The surface covered by the binder was a patch of strands and loops, bearing aromatic, aliphatic and basic side chains, on a TfoX/Sxy family protein from Xanthomonadales (the sequence may represent a single domain). The binder was a helical minibinder of 84 residues. Nothing was tested at the bench, and all structures and effects on binding were computed.

Target sequence: MATDLSFVEFISEQAALGARISHKKMFGEYAIYVDTKMVGLACDNSLFVKPAAMTSDLTAGFPVRAPYPGGKPHPVVDELLDEPDRLRQLLLATAACMPEPKLRAPKKTTKSKRSVSTTV

Starting binder: DSSEIAILIRFIITLIKDLAEDNPEFRDLLKKLEAAESEEEIARTIKNILKHNYKFIVEHLDDDDEVEYFKDLVKALFKFIDSQ

Predicted structure:
Amino acid sequence: MATDLSFVEFISEQAALGARISHKKMFGEYAIYVDTKMVGLACDNSLFVKPAAMTSDLTAGFPVRAPYPGGKPHPVVDELLDEPDRLRQLLLATAACMPEPKLRAPKKTTKSKRSVSTTV
Amino acid sequence: DSSEIAILIRFIITLIKDLAEDNPEFRDLLKKLEAAESEEEIARTIKNILKHNYKFIVEHLDDDDEVEYFKDLVKALFKFIDSQ
């Protein structure tokens, strides 16, 4: 249970989106981003793409399963890794359906460190 | 069912290990997990950690995608634990 970085690099290579595709490590697996929107997950060395009504025709016929137990079912599109034009079309269409992630404020302990001081 | 719980627990342990690399407060939590001697004890320890530290963990995640992923994992874990 984990995803190899080489698998993620292969996804990026086959999608041929250059700097438009990126990834982030998430608890041993990888989130896949296109145009700064999360379009899917690479889990257990399989590519799970977020389902959307707008992309249902593009994902029809692929196996559907959860990326982890109890998770939302996703199309599993490993076979598209051998069809770069279809993979790219799906990832771009999926990104068009997804919201921008909001970055959180930097984690800082400076405010919770006190300026108290007092006794020496 | 118990293999599904073990998979979800591994995700949470991986998260705690990653947080503990930069945040000493999480190292004590990791030690509690390492002291657990059975799958049942590990599951109870994870449940207690999540119950008492949920908000603190969320505050240390990088973005909303990571927060949503964490929330989904926790919900799934509790669903499977509570169904036993």

In the starting complex, binder helix 1 lay against target M1, F27, Y68 and P69. Helix 4 and the loop before it met target K24, M26, F27, Y33, M38, Y68, K102 and R104. Each candidate was made by editing the baseline, meaning the best binder up to that point.

Predicted affinity after L15Q/D65Q/E66P stood far below that of the baseline. Binder L15 in helix 1 had rested on target F27. In helix 4, D65 had hydrogen-bonded to target Y33, while E66 had paired with target K24 and lain against M26 and F27. The candidate could not be placed reliably, so its contacts were unknown, but removing this hydrophobic contact and both carboxylates together was plausibly too costly.

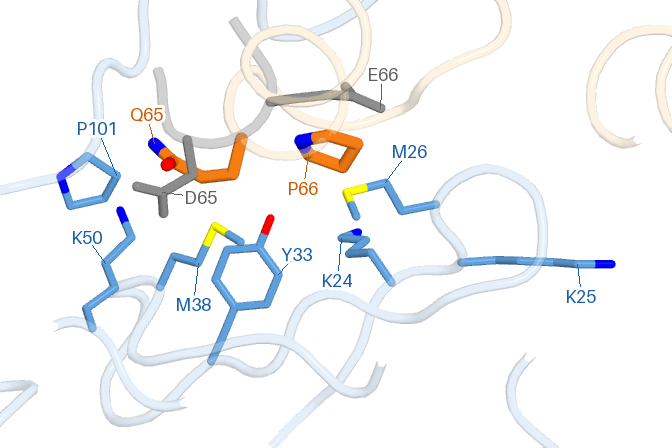
D65Q and E66P near target K24, M26, Y33 and M38, with old side chains in gray, new ones in orange and target residues in blue. Here and below, any dashes link polar atoms that lie close in one sampled model; only those that persist from model to model count as bonds in the text.

With L19D/D65Y, the binder was predicted to hold the target less firmly, and no dependable bound structure emerged. Binder L19 in helix 1 had made no consistent target contact, although a charge there might have disturbed the binder's own core. Tyrosine at 65 may have fitted against target Y33 and M38 less well than the small, hydrogen-bonding aspartate.

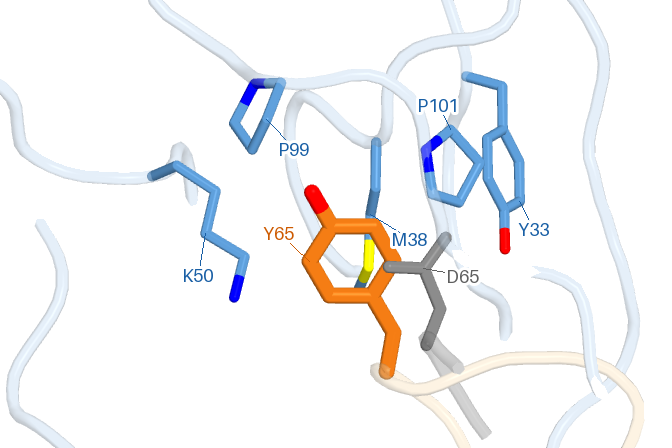
D65Y beside target Y33, M38 and K50.

The computed effect of L15G/V58I on affinity was beneficial, and the candidate became the baseline. Glycine only grazed target F27 where leucine had pressed on it, and position 58 in helix 3 stayed clear of the target. Binder L8 gained contact with target Y68 and binder T14 with target G28, while binder D72 largely withdrew from Y68. Removing the leucine may have let helix 1 settle closer to the target's F27 loop, although neither edit was tested alone.

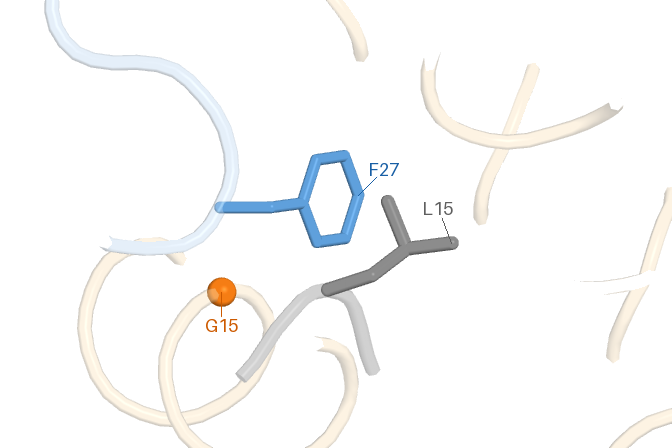
L15G next to target F27.

Modelled affinity after E4I/H60Q/F80H fell below that of the baseline. Binder I4 still touched target P69, and Q60 in helix 3 formed new hydrogen bonds with target K107 and K108. However, the more polar H80 in helix 4 gave up the phenylalanine's contact with target P69 and G70. The binder moved, separating its L8 from target Y68 and its E66 from target F27. The added hydrogen bonds apparently did not repay the lost packing.

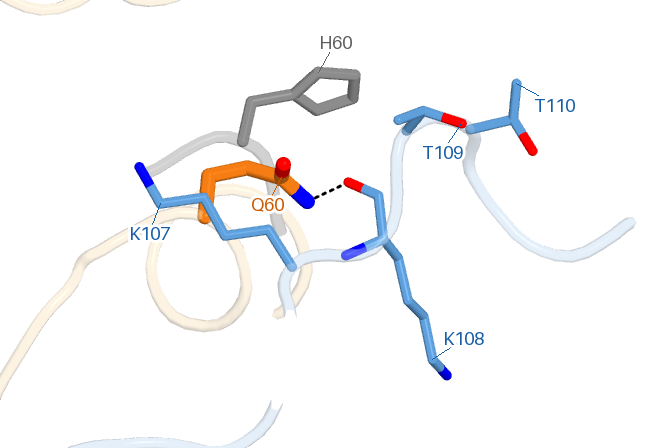
H60Q with target K107, K108, T109 and T110.

With G15I/H60Q/D72I, the binder was expected to hold the target far less firmly, and its placement was uncertain. Binder G15 and D72 had only brushed target F27 and Y68, respectively, and H60 had lacked a regular partner. A branched side chain at 15 may have refilled space useful to target F27, but the other edits could also have contributed.

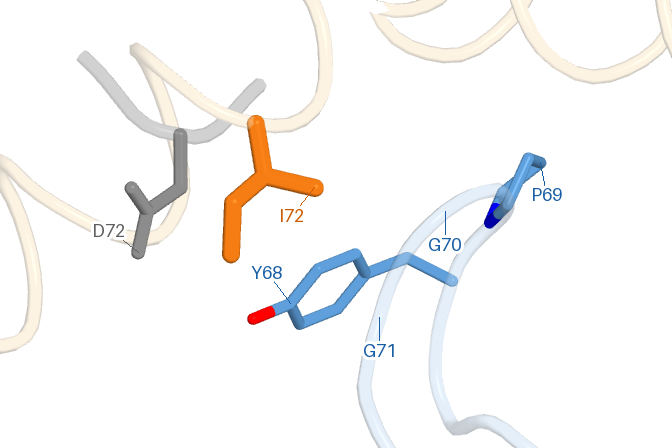
D72I near target Y68, P69 and G70.

The predicted effect of E59N/L61M/D64P was strongly beneficial, and all three edits were carried forward. Binder N59 gave up a salt bridge to target K107, P64 lost the aspartate's contact with target K102, and M61 in the loop kept the contact with target F27. Binder E66 lost its salt bridge to target K24, while T14 gained contact with target M1 and A2, including a hydrogen bond to the M1 backbone. Those salt bridges were evidently dispensable. Proline suits the first turn of a helix and may have steadied helix 4, and flexible methionine may have fitted F27 better, but their shares could not be separated.

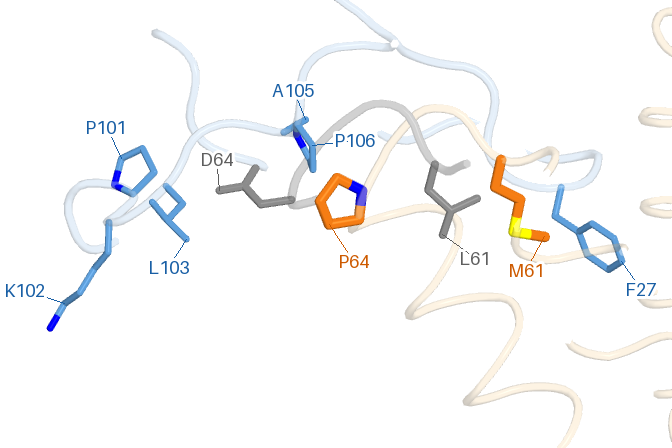
D64P and L61M with target F27, K102 and L103.

Computed affinity after H60S/D63N/E66M lay far below that of the baseline. Binder positions 60 and 63 had made only glancing contacts. M66 still lay against target M26 but lacked the glutamate's hydrogen bond to the backbone of target F27. The binder shifted, and its T14 left target M1 and A2 for F27. The lost hydrogen bond was a likely cause, since a methionine side chain is a poor partner for a backbone amide.

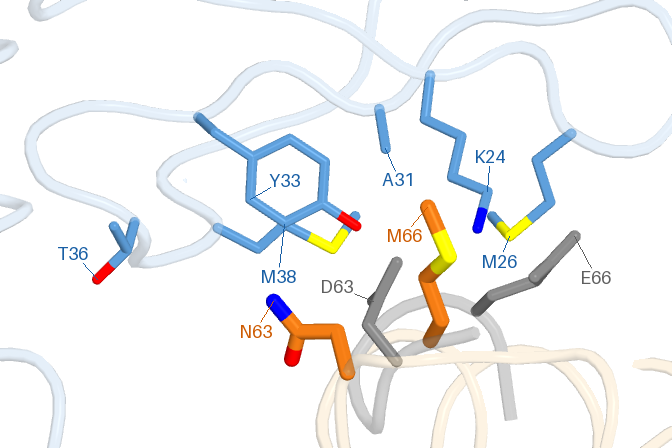
E66M and D63N near target K24, M26 and Y33, with the old binder superimposed on the new pose.

With T14A/E25D/D62K, the modelled hold on the target was much weaker. Binder A14 met target F27, whereas the threonine had engaged target M1, A2 and G28. D25 in helix 2 made no lasting contact, and K62 in the loop just reached target R104. The binder changed position, and its D18 lost both a salt bridge to target K25 and a hydrogen bond to the backbone of G28. A lysine facing this basic region may have been unfavorable, though no edit was isolated.

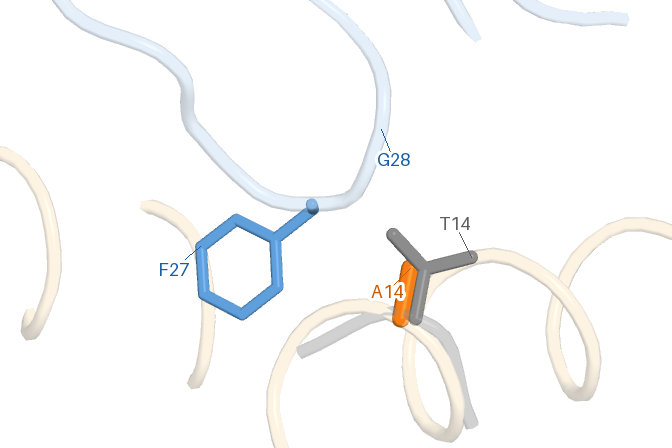
T14A near target F27 and G28, with the old binder overlaid on the new pose.

The expected effect of I16M/E66I/L73R was severely detrimental, and no trustworthy complex was obtained. Binder I16 in helix 1 had contacted target F27, and L73 in helix 4 had contacted both F27 and Y68. Arginine probably brought a charge into this nonpolar cluster, while isoleucine at 66 could not supply the hydrogen bond to the target backbone.

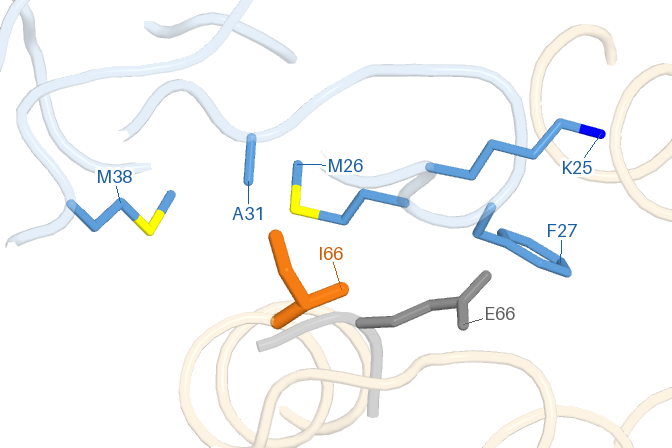
E66I near target K25, M26 and F27, with the variant placed on the earlier design's pose.

Predicted affinity after I16Y/F56N was far lower than that of the baseline. Binder Y16 scarcely reached target F27, which the isoleucine had contacted well. As the binder moved, its T14 and D18 lost their hydrogen bonds to the backbone of target M1 and G28. Position 56 in helix 3 met the target in neither form, so any harm from replacing that phenylalanine presumably arose within the binder's fold.

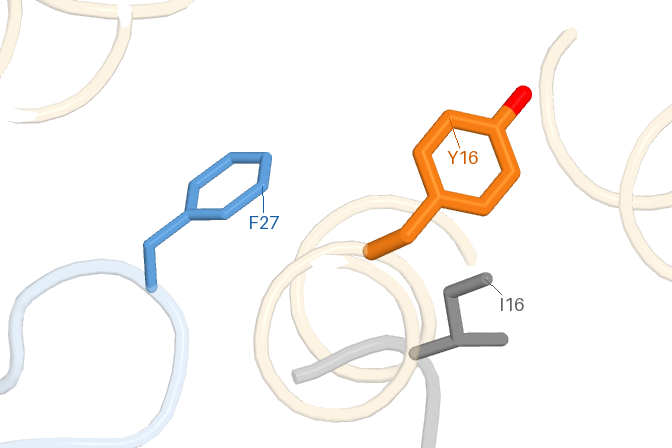
I16Y beside target F27.

With I12M/E25K/L73I, the binder was computed to grip the target much less firmly. Binder M12 in helix 1 made fuller contact with target F27, but I73 kept only target Y68 and released F27. Binder K25 had no stable partner. The binder was displaced, and its T14 parted from target M1 and A2. The shape of leucine at 73, able to span both aromatic rings, may have mattered as much as its hydrophobicity.

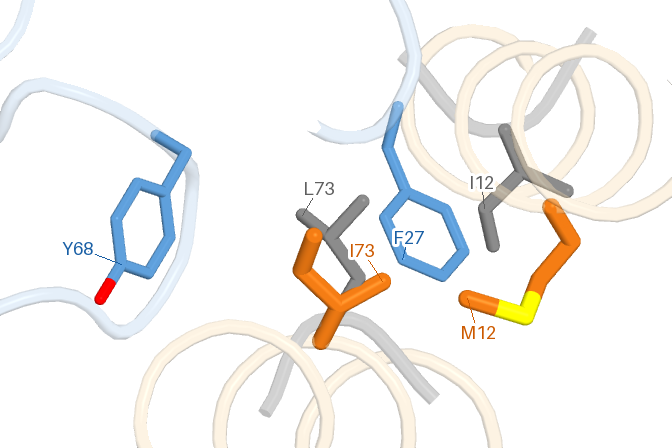
L73I and I12M with target F27 and Y68.

The modelled effect of L8Y/G15F/P64I on affinity was strongly detrimental. Binder Y8 retained target Y68 and P69 and added a hydrogen bond to E29, F15 lay against target F27, and I64 skimmed target K102. Despite these additions, the binder repositioned, with its I7 leaving target P69 and its F11 leaving target E29 and Y68. The larger rings probably pushed helix 1 out of its seat, consistent with a preference for little bulk at 15.

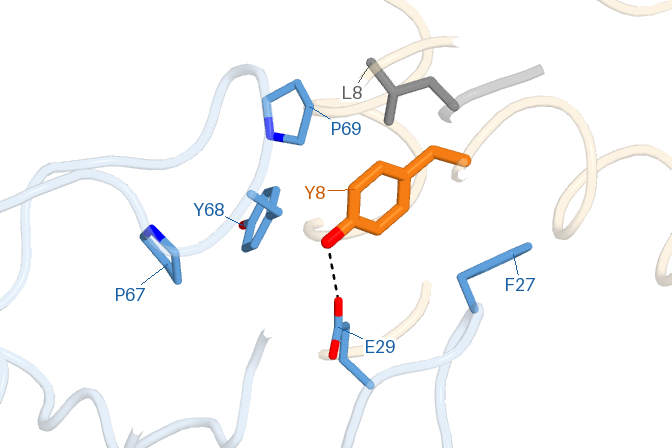
L8Y among target E29, Y68 and P69, with the old binder superimposed on the new pose.

Expected affinity after I7M/I57L/F70Y stood well short of the baseline's, a large loss. Binder M7 kept only a faint contact with target P69, and both L57 in helix 3 and Y70 in helix 4 lost touch with target F27. In the altered arrangement, binder E4 and L8 also left target P69 and Y68, respectively. The added hydroxyl at 70 may have been hard to accommodate in the nonpolar surroundings of F27.

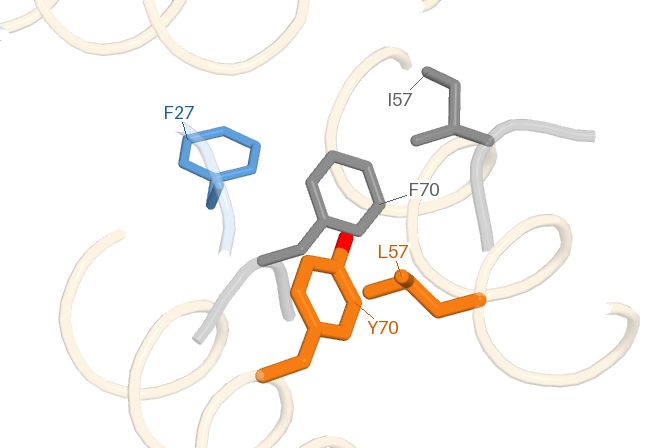
F70Y and I57L around target F27.

With T14Y/N59T/Y69D, the predicted hold on the target was far looser. Binder Y69 in helix 4 had spanned target M26, F27 and Y68, and aspartate engaged none of them. Y14 kept only a slight contact with target M1, and position 59 remained unengaged. The binder shifted, losing the hydrogen bond from its D18 to the backbone of target G28. A short, charged side chain seemed a poor substitute for a broad ring on this hydrophobic patch.

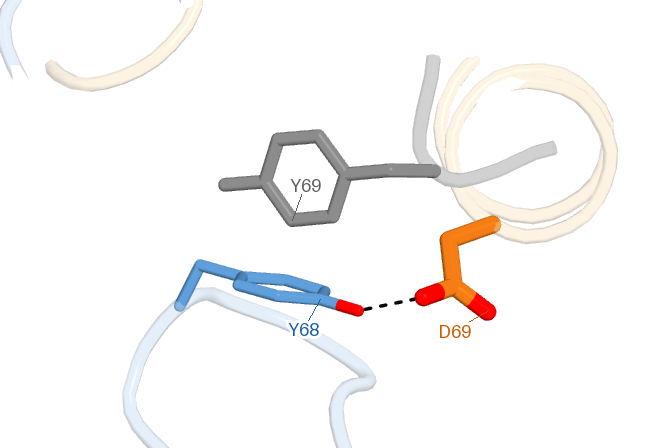
Y69D near target Y68, with the old binder overlaid on the new pose.

The computed effect of L8I/D18I/N23D was markedly detrimental, and the binder's position could not be established. Binder L8 had lain against target Y68 and P69, while N23, in a loop, had been free of the target. Binder D18 in helix 1 had paired with target K25 and hydrogen-bonded to the backbone of G28. Isoleucine could do neither, which offered the most direct explanation.

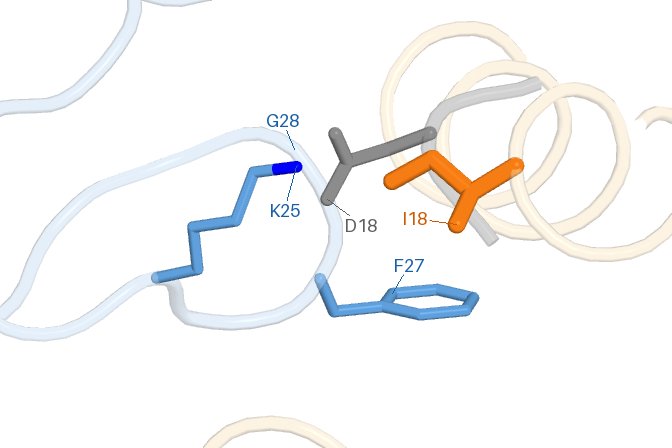
D18I near target K25, F27 and G28, with the variant placed on the earlier design's pose.

Predicted affinity after T14A/D22T/D63N stood above that of the baseline, and these edits were retained. Binder A14 kept contact with target M1 without the threonine's hydrogen bond, and T22 in helix 1 gave up a salt bridge to target K25. Binder N63 hydrogen-bonded to target Y33, which the aspartate had only approached. That bond may have helped, but the contacts did not fully explain the gain. T14A and D63N had each appeared in a much poorer candidate, suggesting that those losses depended on the accompanying edits.

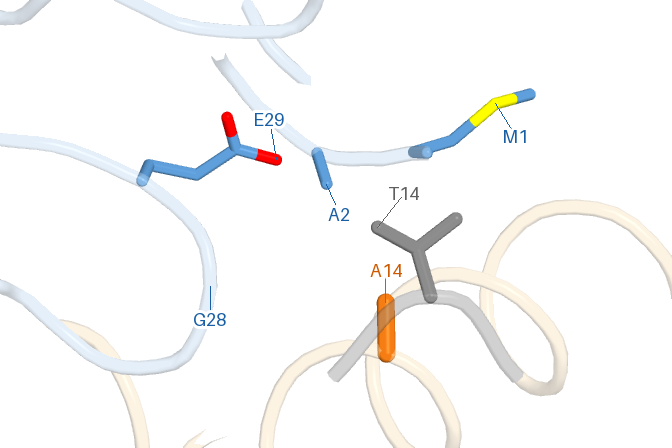
T14A with target M1, A2, G28 and E29.

With I58V/D62E, the binder was modelled as holding the target far less firmly. Both positions grazed target R104 before and after, so their own contacts did not explain the drop. Elsewhere, binder I12 and I16 lost target F27, and binder F11 exchanged target C43 for E29. These conservative edits may have acted indirectly, by changing how the binder's helices closed around F27.

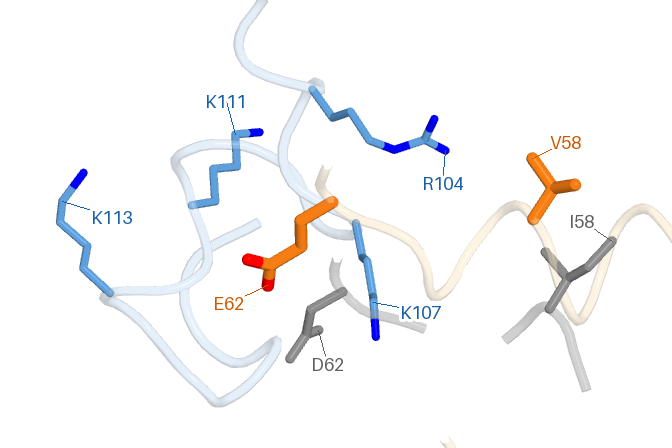
I58V and D62E near target R104, K107 and K111.

The best design overall was the one produced by T14A/D22T/D63N, which also carried L15G/V58I and E59N/L61M/D64P. Its interface was modelled with confidence, and its predicted binding was far better than that of the starting binder.

Final binder: DSSEIAILIRFIIAGIKDLAETNPEFRDLLKKLEAAESEEEIARTIKNILKHNYKFIINHMDNPDEVEYFKDLVKALFKFIDSQ

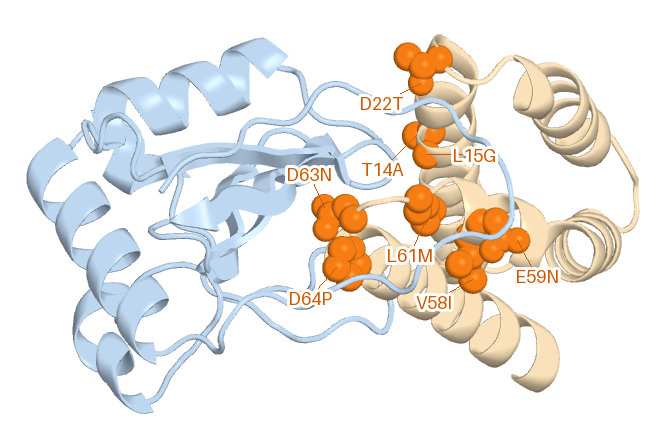
The whole final complex, with the target in pale blue, the binder in pale orange and side chains that differed from the start as orange spheres.

Although every edit was tested in combination, the predictions favored a nonpolar enclosure for target F27, formed by binder I12, I16, L19, M61, Y69, F70 and L73, with glycine at 15. Target Y68 and P69 called for further hydrophobic cover, supplied mainly by binder I7, L8, F11, Y69, L73 and F80. The favored polar contacts were from binder D18 to target K25 and the G28 backbone, from binder E66 to the target F27 backbone, and from binder N63 and D65 to target Y33. Proline at the start of helix 4, isoleucine at 58, aspartate at 62 and a small residue at 14 accompanied the best result.

The predictions argued against bulk at binder position 15, charge at 69 or 73, loss of the carboxylates at 18, 65 or 66, and even modest reshaping of the side chains around target F27. Salt bridges to target K24 and K107 appeared expendable, and extra peripheral hydrogen bonds did not rescue candidates whose central packing was disturbed.